# Side-chain swaps in an antibody against a lipoyl-binding domain protein

A tyrosine on one of the target's strands formed the landmark of this site, with three light-chain side chains gathered against it in the starting design. The target was a lipoyl-binding domain-containing protein from Candidatus Bathyarchaeota archaeon, and the binder was an antibody Fv.

Target sequence: MVWLASGEFIKYLYMPKVEIKSLKPKSKMTVLAWLKDEGEIFVRLEPILYVKTDVGVVEVKAPQTGVLQKKLVDEGAAITVGQPLAIFTEPGERVRFYGG

Starting design: VH: DVQLQESGPSLVKPSQTLSLTCSVTGDSLLSHRWSWIRKFPGNRLEYMGYVAVDGSTYYNPSLKSRISITRDTSKNQYYLDLNSVTTEDTATYYCANGILDYWGQGTLVTVSA VL: DIVLTQSPATLSVTPGNSVSLSCRASQSVDGLLHWYQQKSHESPRLLIKAAYLLNSGIPSRFSGSGSGTDFTLSINSVETEDFGMYFCQQSNSNPLTFGGGTKLEIK

All structures, and each swap's effect on binding, were computed rather than measured. Numbering runs sequentially along each chain. H: and L: mark the antibody's heavy and light chains, and target residues have no prefix. Each mutant was built on, and compared with, the best design so far, called the reference.

## L:Ala50Phe

L:Ala50 in CDR-L2 rested against the target's Tyr50 and Val57. With phenylalanine there, predicted affinity showed a steep decline from the reference. The mutant could not be placed reliably, possibly because the ring had too little room.

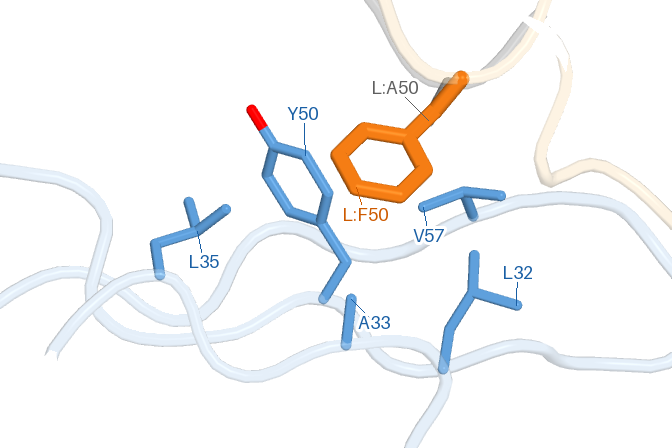
L:Ala50Phe is shown with the old side chain gray, the new one orange, and target residues including Tyr50 and Val57 blue. In every panel, a dashed line is a polar contact in that particular model; the text counts only contacts that most of the models share.

## H:His32Met

H:His32 in CDR-H1 hydrogen-bonded to Glu40 and lay against it and Ile41. The model said methionine greatly weakened the interface. No dependable pose emerged, but methionine's inability to make that hydrogen bond may have mattered in this reference.

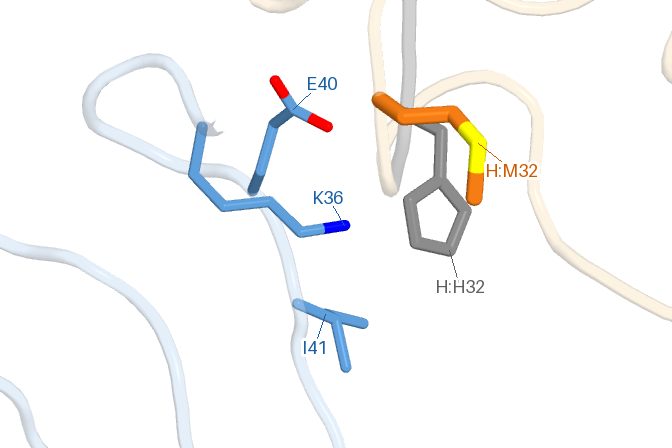
H:His32Met is shown beside target Lys36, Glu40 and Ile41.

## L:Leu53Ile

L:Leu53 in CDR-L2 touched Tyr50, Val57 and Glu59. Under the swap to isoleucine, predicted affinity held roughly steady. The new side chain reached the same residues, suggesting that either branched hydrocarbon fitted. The reference kept leucine.

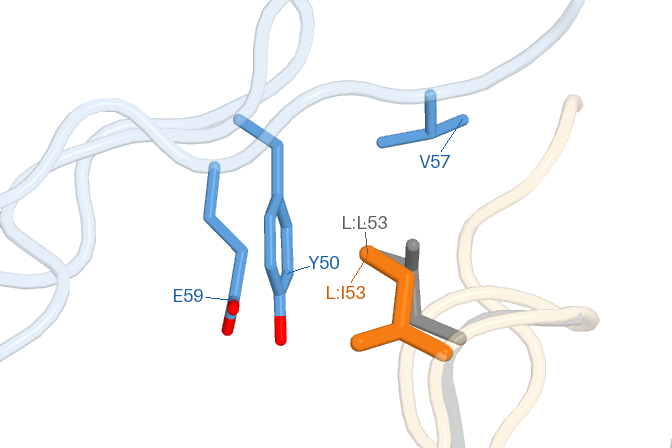
L:Leu53Ile appears with target Tyr50, Val57 and Glu59.

## L:Leu32Trp

L:Leu32 in CDR-L1 sat on a hydrophobic patch formed by the target's Leu32, Ala33 and Tyr50. Modelled engagement by the tryptophan mutant waned sharply. Its placement was uncertain, and the double ring was probably too bulky.

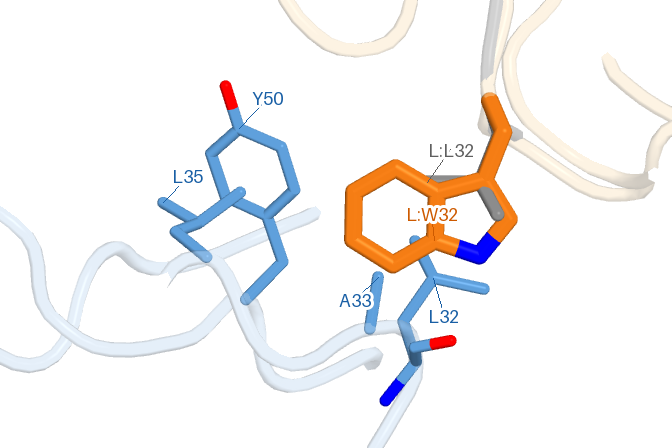
L:Leu32Trp is laid onto the earlier design's pose, near target Leu32, Ala33, Leu35 and Tyr50.

## L:Lys49Asn

L:Lys49, a framework residue, formed a salt bridge with Glu59. Once asparagine was in the sequence, predicted affinity was far lower. There was no trustworthy pose to inspect, but a shorter, neutral side chain cannot supply the charge pairing, a likely cause.

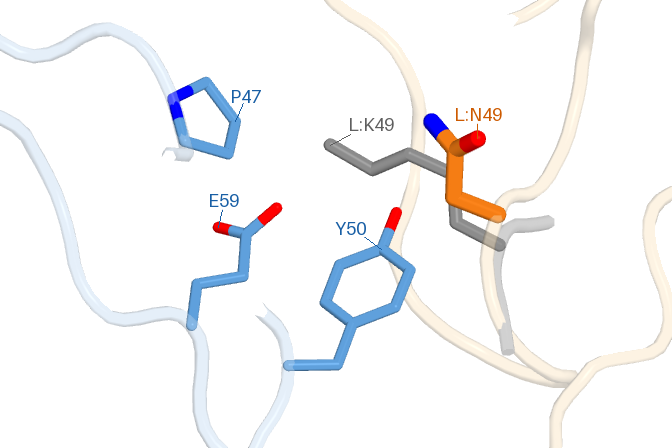
L:Lys49Asn is drawn with target Pro47, Tyr50 and Glu59.

## L:Tyr52Gln

L:Tyr52 in CDR-L2 lay over Gly56 and Val57 and hydrogen-bonded to the Val57 backbone. Once glutamine was introduced, the modelled interaction strengthened greatly, and this mutant became the reference.

Glutamine kept the hydrogen bond without the ring's packing, while L:Asp30 gained close contact with target Lys52. A flexible amide is well suited to bonding with exposed backbone, but these small contact changes did not explain so large a gain.

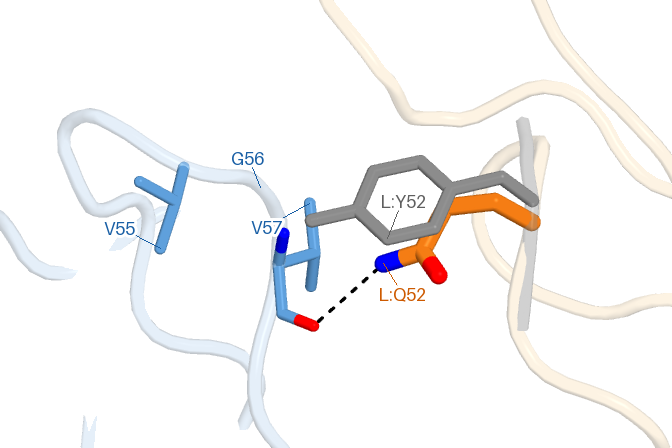
L:Tyr52Gln is shown next to target Val55, Gly56 and Val57.

## H:Arg33Gln

H:Arg33 in CDR-H1 made a salt bridge with Asp37. The affinity prediction for glutamine was a decline from the reference. It only grazed Asp37 and Glu40, suggesting that a neutral amide could not replace a positive charge on this acidic surface.

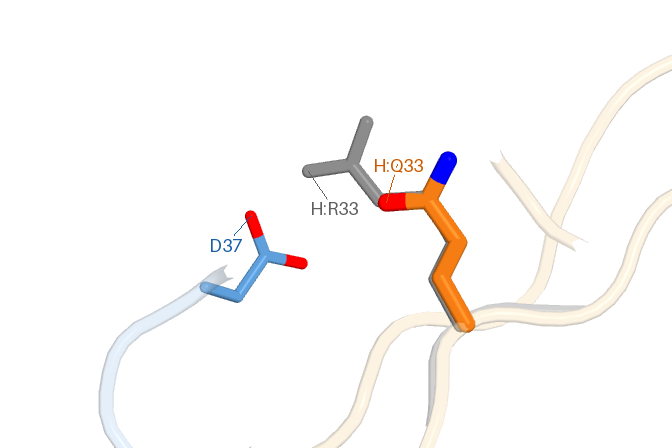
H:Arg33Gln appears beside target Asp37.

## L:Leu32Val

Valine replaced L:Leu32, which covered the target's Leu32, Ala33 and Tyr50. According to the model, this weakened the interface. Valine no longer reached Tyr50, L:Asp30 lost its salt bridge and packing with Lys52, and L:Ala50 lost Val57, although L:Gln52 gained packing with Gly56 and Val57. The shorter side chain apparently unsettled its neighbours.

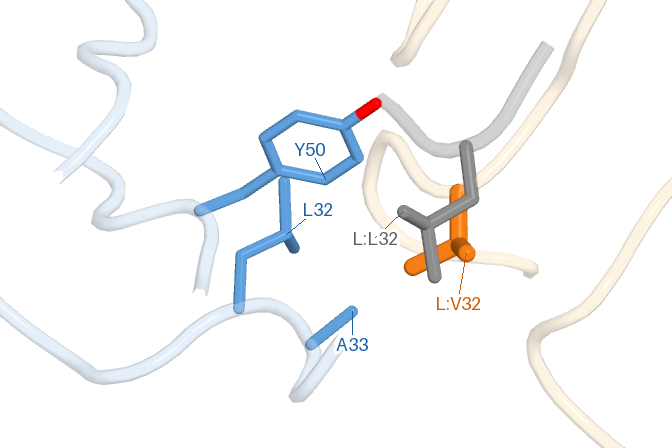
L:Leu32Val is drawn with target Leu32, Ala33 and Tyr50.

## L:Leu32Met

Methionine next took the place of L:Leu32 on the same patch. Predicted engagement of the target waned. Methionine reached all of leucine's partners, but L:Gln52 lost its hydrogen bond to Val57 while gaining contact with Gly56. Together with tryptophan and valine, this suggested that leucine's shape mattered beyond its hydrophobicity.

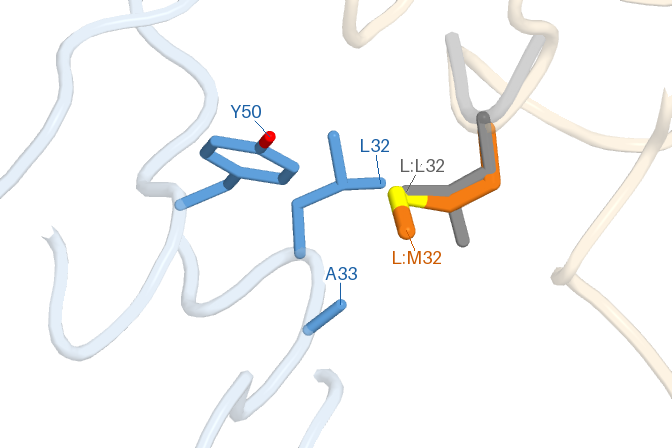
L:Leu32Met is shown with target Leu32, Ala33 and Tyr50.

## L:Asp30Tyr

L:Asp30 in CDR-L1 touched the target's Leu32 and Lys52, forming a salt bridge with the lysine. With tyrosine in the sequence, expected affinity was much lower. The ring merely brushed target Leu32, so the swap seemed to surrender a charge pair for almost nothing.

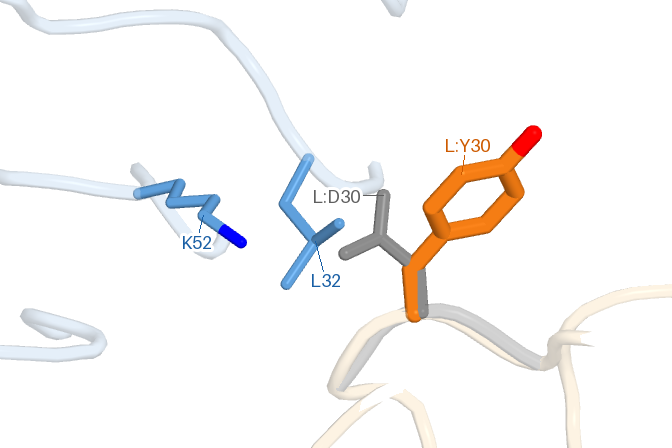
L:Asp30Tyr appears with target Leu32 and Lys52.

## L:Ala50Leu

Leucine replaced L:Ala50 against Tyr50 and Val57. Once it was introduced, the computed interaction weakened severely. No reliable arrangement was found, hinting that even a non-aromatic enlargement crowded this spot.

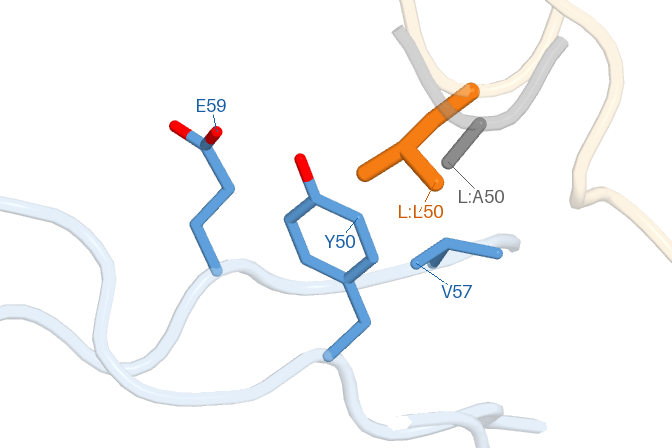
L:Ala50Leu is drawn near target Tyr50, Val57 and Glu59.

## L:Ala50Phe with L:Gln52 present

Phenylalanine again replaced L:Ala50 at Tyr50 and Val57, now in a reference carrying L:Gln52. Predicted affinity fell far below the reference. The pose was again uncertain, so removing the nearby L:Tyr52 ring had apparently opened no useful space.

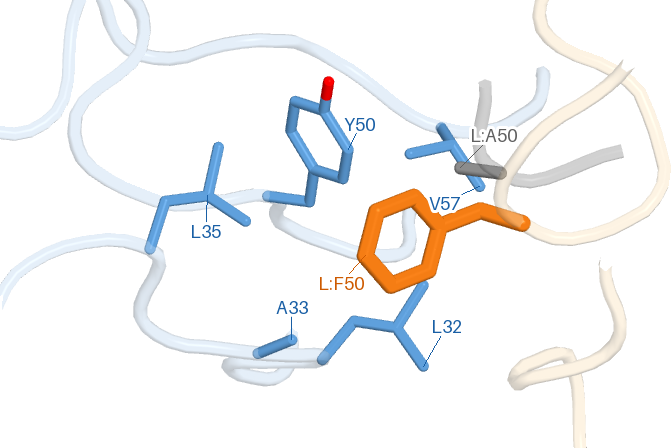
L:Ala50Phe is shown among target Leu32, Ala33, Leu35, Tyr50 and Val57.

## H:Gly98Arg

H:Gly98 in CDR-H3 had no consistent contact with the target. The model said arginine strengthened the interface, and this mutant became the reference, retaining L:Gln52.

Arginine hydrogen-bonded to the Trp34 backbone, lay against Leu35 and formed a salt bridge with Asp37. Its long stem and charged tip probably let an idle position use both hydrophobic and polar partners. CDR-H1 contacts also shifted. H:Leu30 took over the backbone hydrogen bond and packing with Ile41 from H:Ser31, whose backbone now bonded to Lys36, and H:His32 lost its hydrogen bond to Glu40.

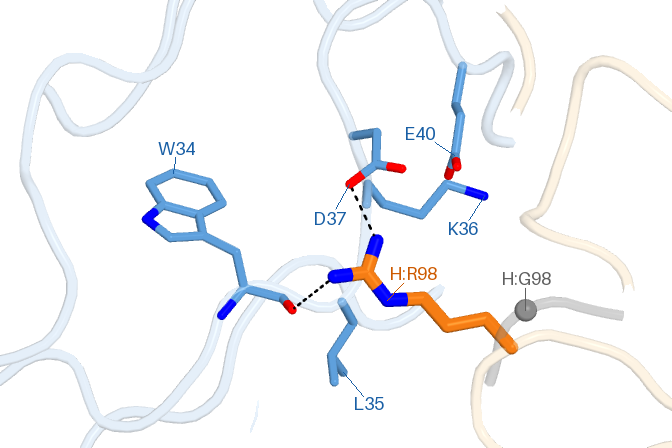
H:Gly98Arg appears with target Trp34, Leu35, Lys36, Asp37 and Glu40.

## H:His32Gly

H:His32 now only skimmed Lys36, Glu40 and Glu46. Under the swap to glycine, predicted affinity stayed about level, and the reference kept histidine. Glycine scarcely met Glu40, and H:Arg33 lost its packing with Asp37 and its backbone hydrogen bond to Glu40. The contrast with methionine may reflect context, since the histidine's own hydrogen bond was already gone.

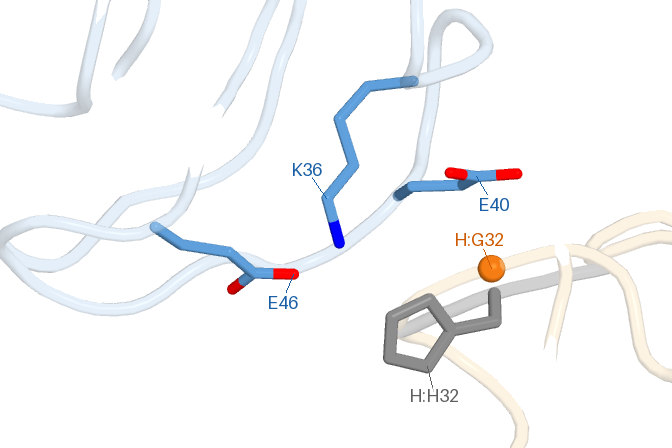
H:His32Gly is drawn with target Lys36, Glu40 and Glu46.

## L:Gln52Trp

L:Gln52 hydrogen-bonded to the Val57 backbone. Modelled engagement by the tryptophan mutant persisted essentially unchanged, so glutamine stayed. Tryptophan kept the bond and added packing with Ile20, Gly56 and Val57. The position seemed to have room for bulk without rewarding it.

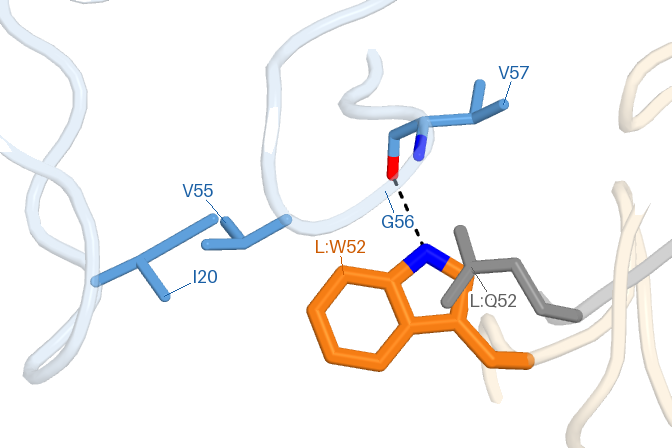
L:Gln52Trp is shown with target Ile20, Val55, Gly56 and Val57.

## L:Gly31Asn

L:Gly31 in CDR-L1 made only glancing contact with target Leu32. With asparagine in place, expected affinity was about the same, and the swap was not carried forward. Asparagine leaned on Val57, apparently with little net benefit.

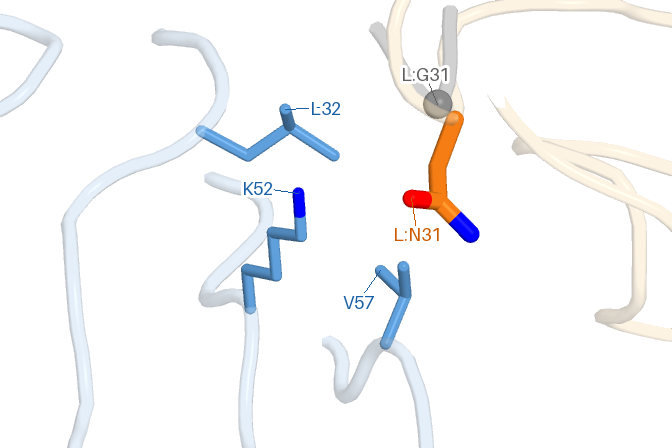
L:Gly31Asn appears near target Leu32, Lys52 and Val57.

## L:Gln52Tyr

This swap restored the starting tyrosine in place of L:Gln52, the hydrogen-bond partner of the Val57 backbone. Once it was introduced, the predicted interaction weakened. Tyrosine now held no lasting target contact. Because the larger tryptophan was tolerated, tyrosine's particular geometry was a likelier problem than its size.

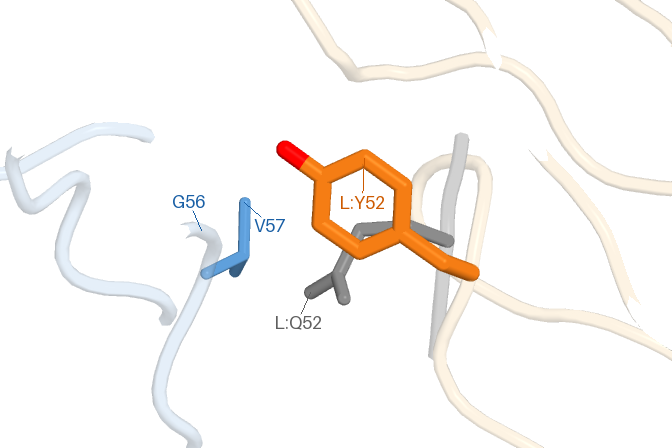
L:Gln52Tyr is drawn beside target Gly56 and Val57.

## H:Arg98Ser

H:Arg98 engaged the Trp34 backbone, Leu35 and Asp37. For serine, the affinity prediction was a decline from the reference. Serine hardly reached Leu35 and Glu40, and H:Leu30, H:Ser31 and H:His32 reverted to their earlier contacts. The benefit therefore seemed to depend on arginine's reach and charge, and not simply on replacing glycine.

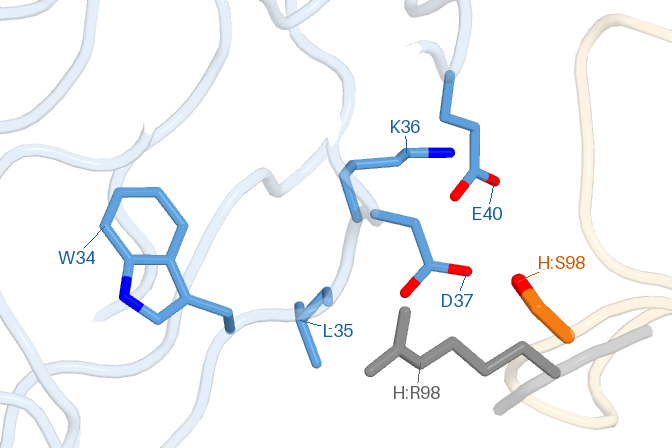
H:Arg98Ser is shown with target Trp34, Leu35, Lys36, Asp37 and Glu40.

## What this target wants from a binder

The best design carried L:Tyr52Gln and H:Gly98Arg. It was predicted to bind far better than the start, with a confidently modelled interface.

Final design: VH: DVQLQESGPSLVKPSQTLSLTCSVTGDSLLSHRWSWIRKFPGNRLEYMGYVAVDGSTYYNPSLKSRISITRDTSKNQYYLDLNSVTTEDTATYYCANRILDYWGQGTLVTVSA VL: DIVLTQSPATLSVTPGNSVSLSCRASQSVDGLLHWYQQKSHESPRLLIKAAQLLNSGIPSRFSGSGSGTDFTLSINSVETEDFGMYFCQQSNSNPLTFGGGTKLEIK

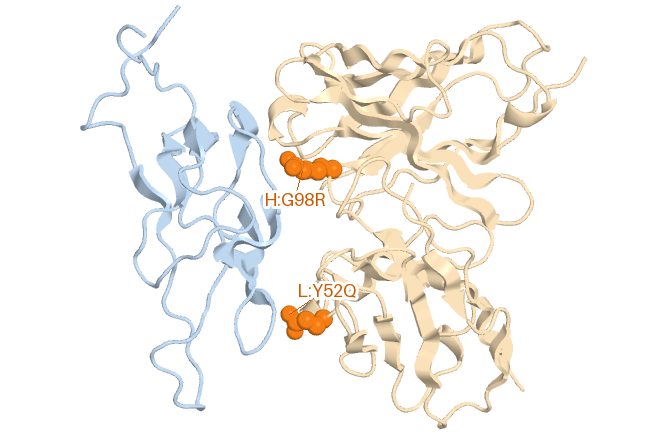
The whole final complex shows the target in pale blue and the binder in pale orange, with the side chains changed by L:Tyr52Gln and H:Gly98Arg as orange spheres.

Around the target's Tyr50 and Val57, the predictions favored closely fitted hydrophobic side chains: leucine at L:32, a small alanine at L:50, and leucine or isoleucine at L:53. Beside that patch they favored complementary charges, with L:Asp30 facing Lys52 and L:Lys49 facing Glu59. At L:52, glutamine or tryptophan served as a partner for the Val57 backbone.

On the heavy-chain side, they favored long, positive side chains at H:33 and H:98, both pairing with Asp37. H:Leu30 on Ile41, H:Val53 on Gly39 and Glu40, and H:Ile99 on Leu35 also lined the interface, though none was varied.

The predictions argued against enlarging L:Ala50, reshaping L:Leu32, placing tyrosine at L:52, removing any of these salt bridges, or putting methionine at H:32 while its histidine bonded to Glu40. Extra contacts alone, as with L:Asn31 and L:Trp52, brought no predicted gain.